Mutating a helical minibinder against a Spizellomycetales C2 domain-containing protein

The target was a C2 domain-containing protein from Spizellomycetales, or possibly one domain of it: MPLIVRVISVAGVKDEDDLGKNDLYVRLSTDGSHWVQTTTKKGAGKQAVFDETFTFDVQPDPSSKLYVEVYDKDPLKDDKLGEAKYELSNAFSGQEVDGVVELHHHLHRHRGVVNLRISYR

The starting design was an 80-residue minibinder: NNHTAGMSPQERAEHVALEREEFQEEIAEEQRNFAIRARNLRGLAPGMSKGQFAREMQPVIGNFMRRVLDAERAFLDAIQ

Computed backbone of the complex, before any changes:
């Protein structure tokens, strides 16, 4: 049964690049090892709309997590701007859920949000 | 000092210790990223002259230094 994750938008991420605005993309994983990635929104800065959908083959498990990372694309090495783990238990109930995922980096919270729409068929 | 207002001395010491650990990890991450960027820059243009490499490294060094200073400022703000 596929888990369906729609990456709607990212907002409020830090724009530390003094060479220009962030080129944003989002990475998602259900196991921490195999990742899917949105397109890169070049010149997005602190926010971007993606509206990109991914499917994952997962077994319903109350402890299942969706790993979410947001990056700034860089020619030499991409910068992780923030990350989070989203608990999937509510998505397995059969209702479509709005996932507002608050990002952190290290121990610092409030590194932006990722807006998701999640369902499980 | 808005972040430590109302803390006991023990609570403040614990807060400062956690913030120091966060700061140290941020610096370690920035150092690792700097090393990777330097290595990748050399790999992108293996025929690059020494002078050309030094010039291309200038913004990488500048960004590293600024990010370290920003992390220090955030740490100092967090413990006041």
């Amino acid at each position: 049964m596929p888990l369906i994750v729609r990456v709607i938008s990212v907002a409020g991420v830090k724009d530390e690049d003094d060479l220009g605005k962030n080129d944003l993309y989002v990475r998602l994983s259900t196991d921490g090892s195999h990742w899917v990635q949105t397109t890169t929104k070049k010149g997005a800065g602190k926010q971007a709309v993606f509206d990109e959908t991914f499917t994952f083959d997962v077994q319903p498990d109350p402890s299942s997590k969706l790993y979410v990372e947001v990056y700034d694309k860089d020619p030499l090495k991409d910068d992780k701007l923030g990350e989070a783990k989203y608990e999937l238990s509510n998505a397995f109930s059969g209702q479509e859920v709005d996932g507002v995922v608050e990002l952190h980096h290290h121990l610092h919270r409030h590194r932006g949000v990722v807006n998701l729409r999640i369902s499980y068929r | 000092n808005n972040h430590t207002a109302g803390m006991s001395p023990q609570e403040r010491a614990e807060h400062v210790a956690l913030e120091r650990e966060e700061f140290q990890e941020e610096i370690a991450e920035e150092q690792r990223n700097f090393a990777i960027r330097a290595r990748n820059l050399r790999g992108l243009a293996p025929g690059m002259s020494k002078g050309q490499f030094a010039r291309e490294m200038q913004p990488v060094i500048g960004n590293f230094m600024r990010r370290v200073l920003d992390a220090e400022r955030a740490f100092l703000d967090a413990i006041q």

The site was mostly loops, with a few strand residues, and spanned three stretches of the target: K14 to L19, the aspartate-rich D74 to K80, and the histidine-rich H105 to R111. The binder faced it with two helices. Positions 18 to 41 below belong to its first helix and 60 to 78 to its second, and every mutation was in the binder.

All structures and effects on binding here were computed, and none was measured. Each candidate was made from, and compared with, the best design so far, called the incumbent.

The first candidate was N40F, which replaced an asparagine hydrogen-bonded to the backbone of target L76. Predicted binding was weaker. The complex could not be modelled reliably, but phenylalanine has no way to make that hydrogen bond, which may have been the cost.

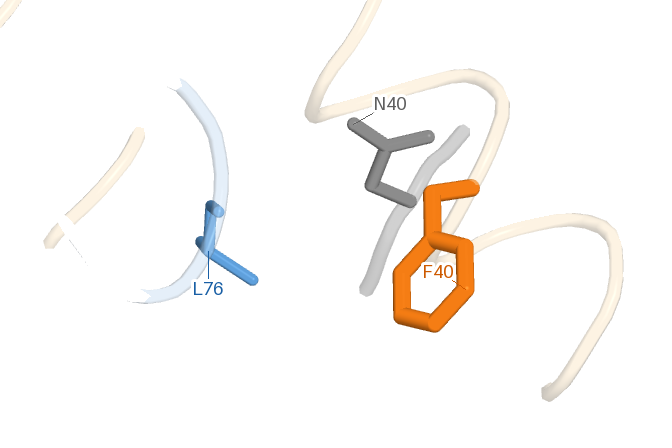
N40F overlaid on the incumbent's pose near target L76, with the old side chain gray, the new one orange and the target's residues blue. Here and below, any dashes link polar atoms that lie close in one sampled model; a bond that most other predictions lack is treated as absent in the text.

N40E swapped the same asparagine, with its bond to target L76, for glutamate. Computed binding went down sharply, and no dependable pose emerged. Glutamate lacks the amide's hydrogen bond donor and would bring negative charge toward an acidic stretch, so either could have contributed.

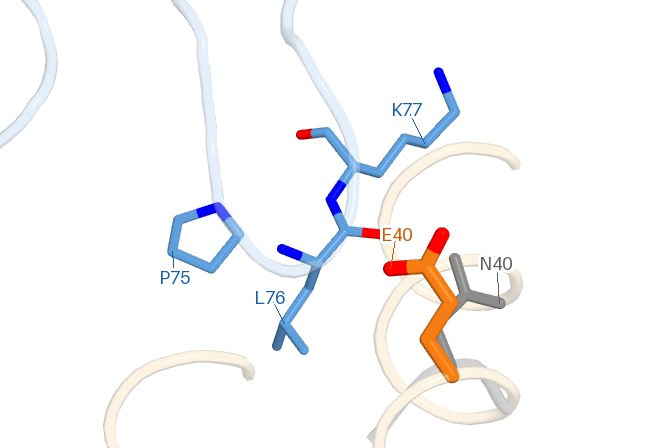
N40E overlaid on the incumbent's pose, with target P75, L76 and K77.

E29S and N33L came together. Binder E29 had hydrogen-bonded to target H105 and H106, and binder N33 to target K77. The pair was predicted to impair binding severely. The binder's placement was uncertain, though a short serine and a nonpolar leucine would probably struggle to preserve those bonds.

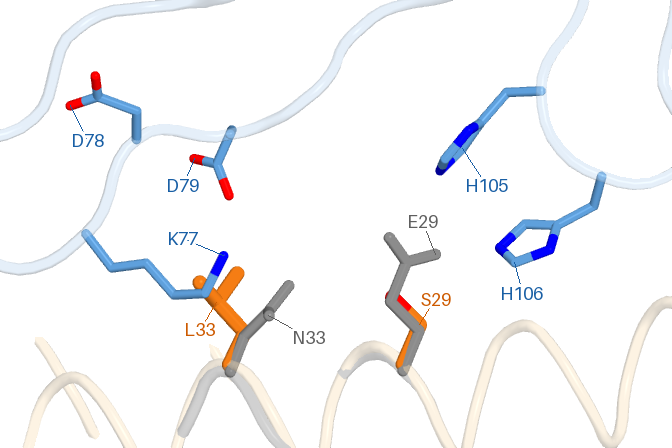
E29S and N33L overlaid on the incumbent's pose, with target K77, D78, D79, H105 and H106.

E22L changed a glutamate that lay against target H106, L107 and H108, hydrogen-bonding to H108 and the L107 backbone. Computed binding stayed about level, and the incumbent stood. Leucine touched only target H108, and binder E26 lost its bond to that histidine, suggesting that these hydrogen bonds added little net benefit here.

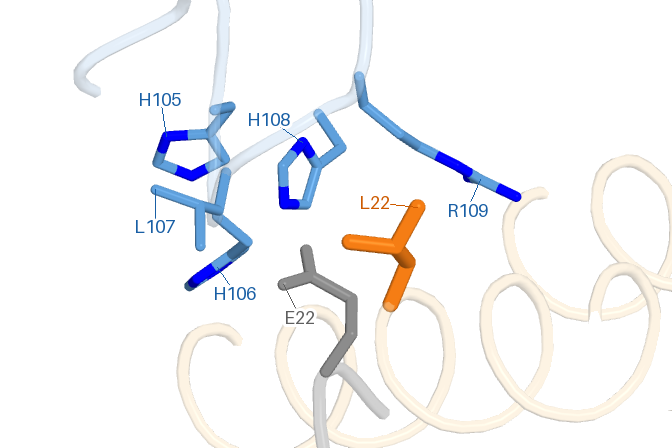
E22L beside target residues H105 to R109.

N63K put lysine in place of a second-helix asparagine that only grazed target L19. Predicted binding was much stronger, and this became the incumbent. The lysine rested against target L19 and formed salt bridges with target D74 and D79. Elsewhere, binder E19 paired with target R109 and binder E26 lost its bond to target H108. Lysine probably suited the spot because its carbon chain could cover a leucine while its charged tip reached two aspartates.

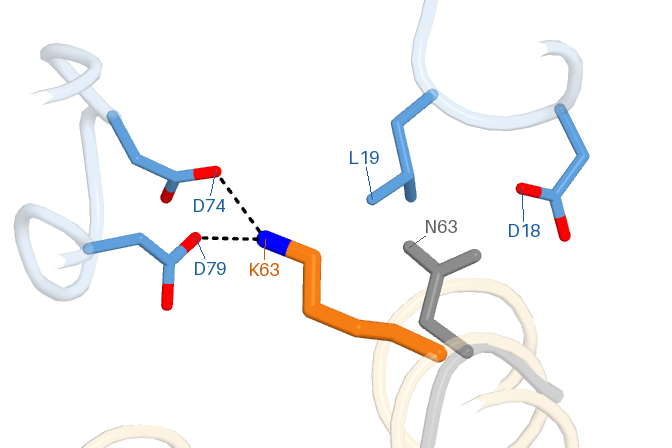
N63K with target D18, L19, D74 and D79.

N40F was then tried on this background, where the asparagine still bonded to the backbone of target L76. It was expected to reduce affinity greatly. The ring made contact with target L76, but nonpolar contact apparently could not replace the hydrogen bond.

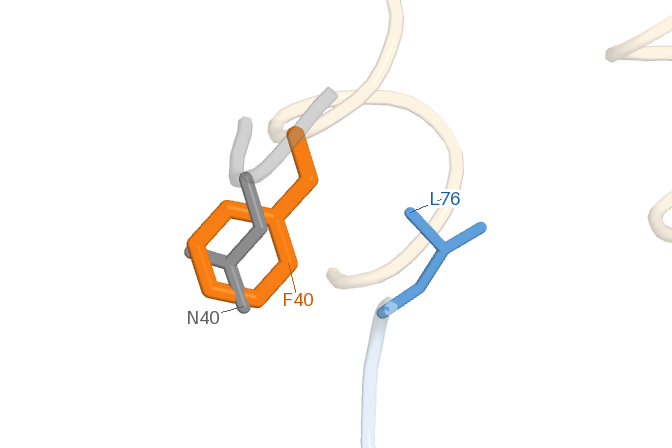
N40F next to target L76.

The next candidate combined E22N, K63Y and R67P. Binder E22 had bonded to the backbone of target L107, K63 had bridged target D74 and D79, and R67 had bridged target E16 and D79. Computed binding fell steeply, with no trustworthy pose to inspect. Removing two positive charges from an acidic patch was a likely cause, as was putting proline into a helix.

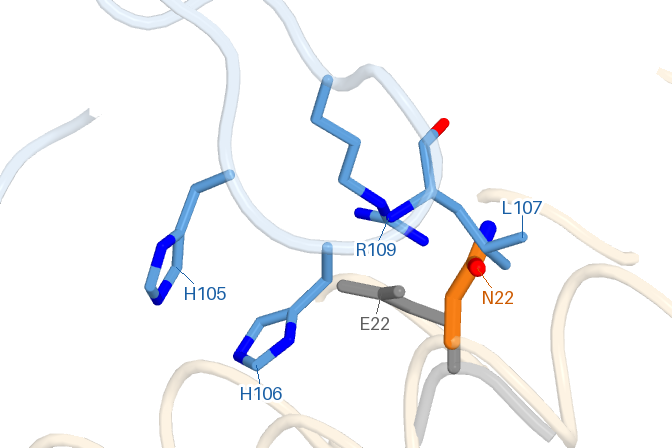
E22N overlaid on the incumbent's pose, with target H105, H106, L107 and R109.

R37K, M65E and R67K followed. Binder R37 had touched target L76 and K77, bonded to the K77 backbone and paired with target D79. Binder M65 had no consistent partner, while R67 bridged target E16 and D79. The set was predicted to impair binding. Binder K37 kept its salt bridge but lost the backbone bond, and K67 paired only with target E16, although K63 picked up target D72. Arginine's branched head may have mattered at 37, but the three effects could not be separated.

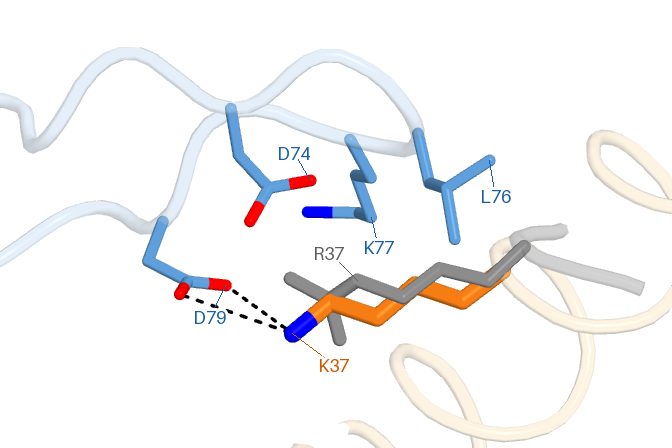
R37K with target D74, L76, K77 and D79.

R67K was next paired with D70S. Binder R67 had its bridges to target E16 and D79, and binder D70 sat close to the similarly charged target E16. Computed binding went up substantially, and both mutations were carried forward. Binder K67 kept both bridges and also touched target L19, while S70 hydrogen-bonded to target E16. Binder R37 gained a bridge to target D74, and N33 lost its bond to target K77. Trading repulsion for a hydrogen bond was a plausible explanation, though D70S was never tested alone.

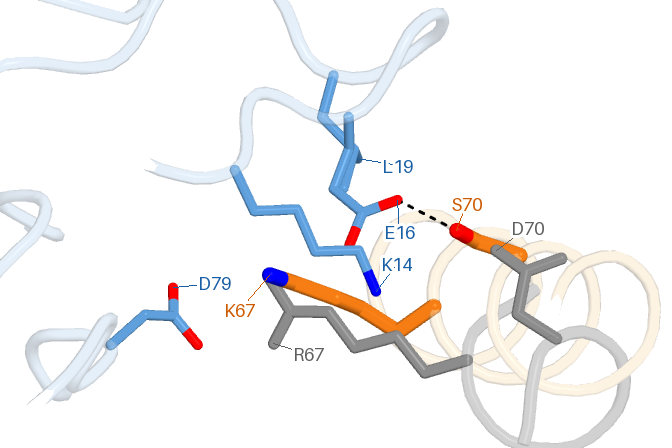
R67K and D70S with target K14, E16, L19 and D79.

E26W and E29D altered two first-helix glutamates, the former paired with target R111 and the latter hydrogen-bonded to target H105 and H106. Predicted binding weakened. The tryptophan lay against target H106, R109 and R111, and the aspartate touched H106 without bonding to either histidine. The added surface may not have repaid the lost polar contacts.

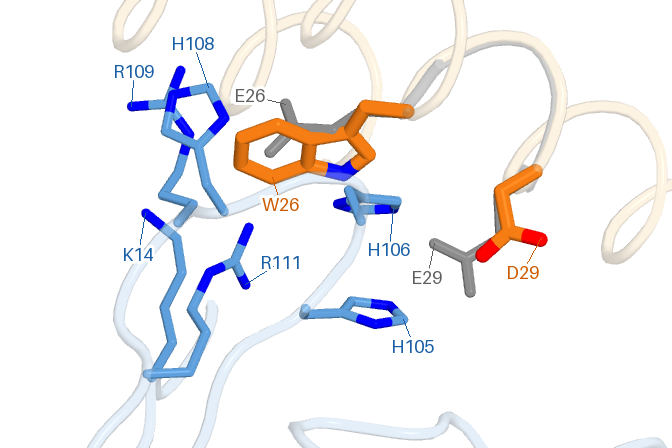
E26W and E29D with target H105, H106, H108, R109 and R111.

Another candidate carried E22L, R66L and S70D. Binder E22 had engaged target R111 and the L107 backbone, R66 had bonded to the backbone of target D18, and S70 to target E16. This combination was expected to reduce affinity. The leucines kept only packing contacts, L22 with target H108 and R109, and L66 with target D18 and L19. Binder D70 gained a bridge to target K14 but again sat near target E16, so renewed repulsion and lost hydrogen bonds were both possible causes.

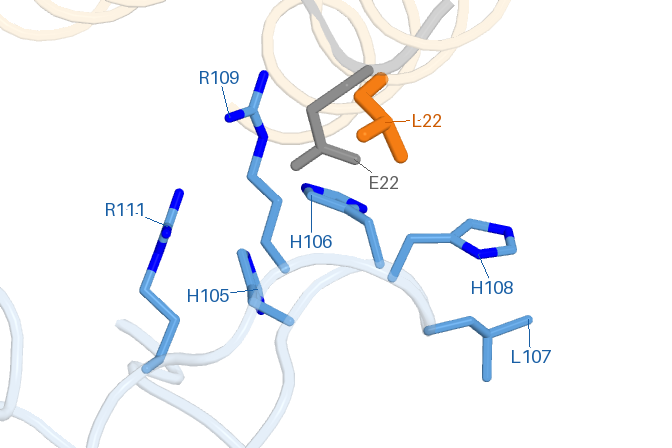
E22L with target H105 to R109 and R111.

E25L, A74E and A78L changed a glutamate touching target H106 and two alanines with no lasting target contact. Predicted binding was stronger, and all three entered the incumbent. Binder L25 covered target H106 and L107, E74 formed salt bridges with target K14, R109 and R111, and L78 leaned on target R109. The longer side chains seemed to extend the second helix's reach onto a basic patch, although credit belonged to the group.

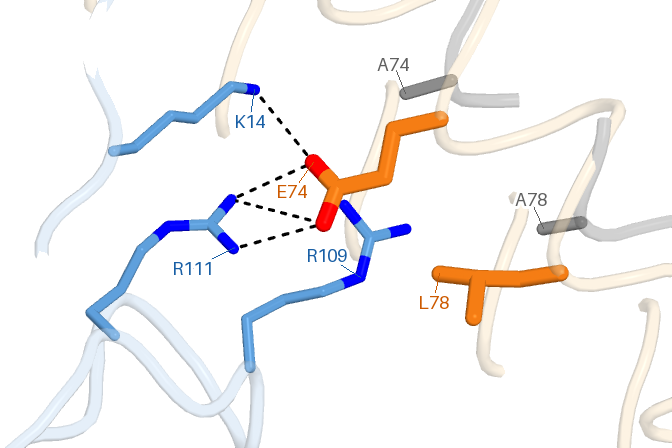
A74E and A78L with target K14, R109 and R111.

E21M replaced a glutamate resting against target L107. Computed binding was essentially unchanged, so the mutation was not kept. Methionine made the same contact, which suggested that charge mattered little there.

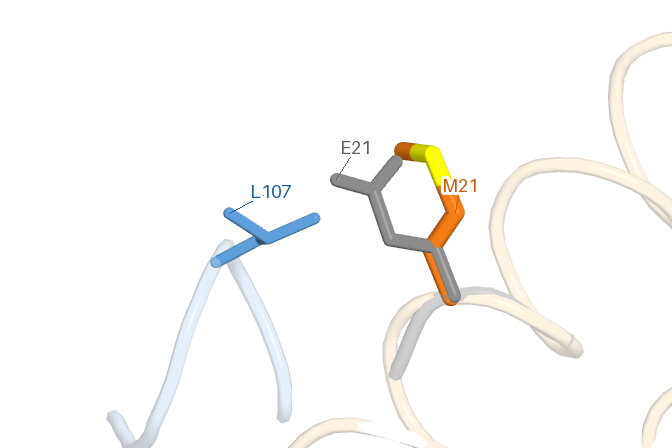
E21M beside target L107.

E19F, K63R and E74Y were tested as a set. Binder E19 had paired with target R109, K63 with target D74 and D79, and E74 with target K14, R109 and R111. Predicted binding was far weaker. Binder R63 kept the lysine's contacts and added target D72, but F19 had no steady contact and Y74 touched only target H108. Losing the salt bridges to the basic patch looked the likelier cause.

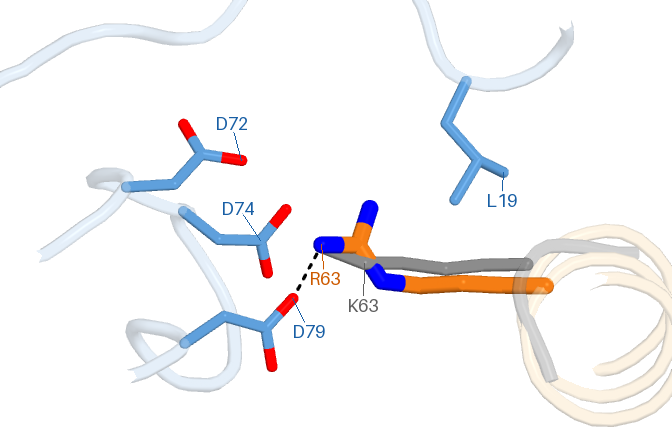
K63R with target L19, D72, D74 and D79.

E21M returned alongside E26D. Binder E21 had touched target L107, and E26 had hydrogen-bonded to target H106. Expected affinity hardly moved, leaving the incumbent in place. Methionine kept its contact, and aspartate bonded to target H106 and paired with target R109. Binder E29 lost its own bond to that histidine, perhaps offsetting the gain.

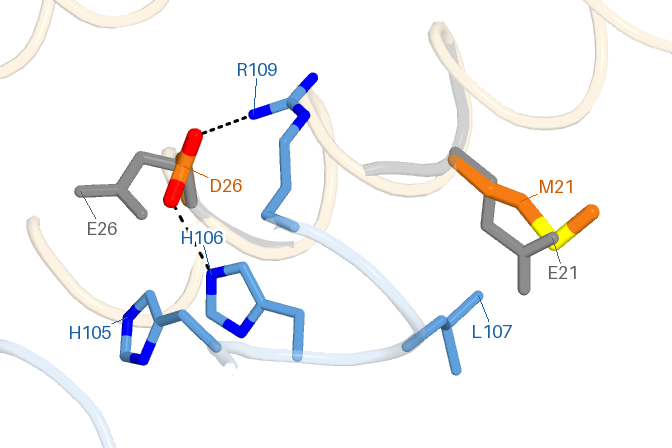
E26D and E21M with target H105, H106, L107 and R109.

L25N, V60F and S70Y spanned both helices. Binder L25 had covered target H106 and L107, V60 had brushed target L76, and S70 had hydrogen-bonded to target K14 and E16. Computed binding dropped a long way. Binder F60 settled against target L76, but N25 lost steady contact and Y70 touched the serine's partners without bonding to them. Binder E19 also let go of target R109. The added aromatic bulk apparently did not compensate for these losses.

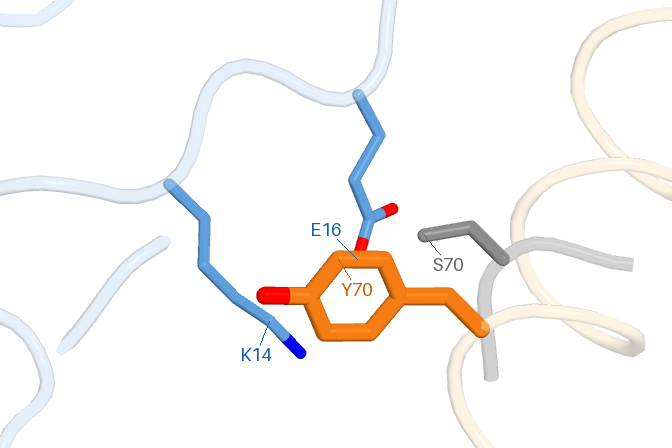
S70Y with target K14 and E16.

E22Q, R37V and E74W each removed a charge. Binder E22 had bonded to the backbone of target L107 and H108, R37 had held target D74, D79 and the K77 backbone, and E74 had bridged the basic patch. Together they were predicted to impair binding heavily. Binder Q22 retained the backbone bonds, whereas V37 touched only target L76 and W74 scarcely reached target H108. The missing salt bridges, including that from binder E19 to target R109, probably explained much of the decline.

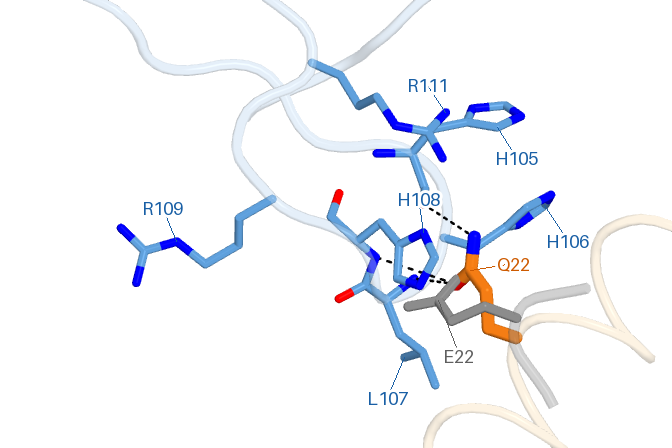
E22Q with target H105 to R109 and R111.

E26D alone shortened the glutamate that touched and hydrogen-bonded to target H106. Predicted binding was about the same, and the incumbent stayed. The aspartate again bonded to target H106 and bridged to target R109 while binder E29 lost a hydrogen bond, consistent with an even trade.

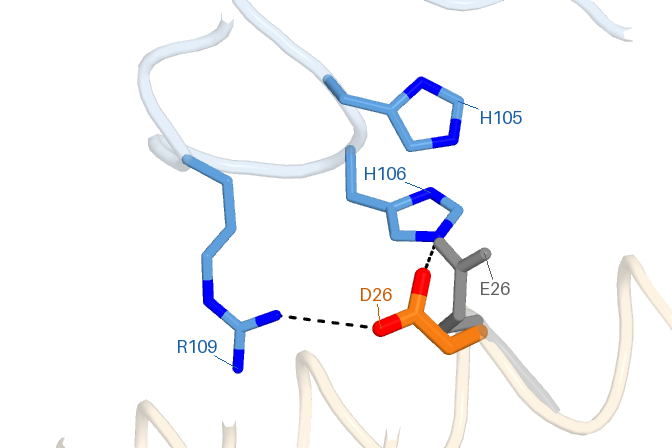
E26D with target H105, H106 and R109.

The best design overall carried E25L, N63K, R67K, D70S, A74E and A78L: NNHTAGMSPQERAEHVALEREEFQLEIAEEQRNFAIRARNLRGLAPGMSKGQFAREMQPVIGKFMRKVLSAEREFLDLIQ

Its predicted binding was much stronger than that of the starting design, and its interface was modelled with confidence.

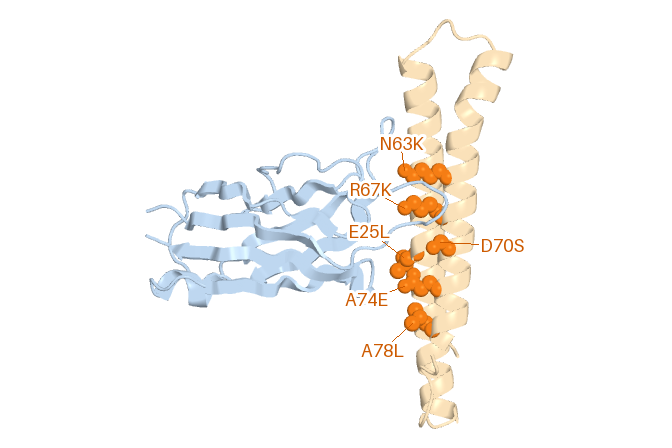
The whole final complex, with the target pale blue, the binder pale orange and side chains that differ from the start as orange spheres.

For this target, the predictions favored matching charge patch by patch. Target D74 and D79 were best met by long positive side chains, binder R37 and K63, and N63K was the only mutation to raise computed binding on its own. Target K14, R109 and R111 suited the opposite charge, supplied by binder E74 and, for R109, E19. Near target E16, the favored binder pair was lysine at 67 and a small, neutral serine at 70. Those last two preferences rested on grouped mutations.

The predictions also favored keeping binder N40 for its bond to the target L76 backbone and, less certainly, a full-length glutamate at 29 for the target's histidines. Leucines at binder 25 and 78 supplied packing, while 21, 22 and 26 tolerated the single substitutions tried. The things to avoid were phenylalanine or glutamate at 40 and, judging from the combinations, an acid or bulky ring at 70, proline within the second helix, and uncharged replacements for the salt bridges at 37, 63 and 74.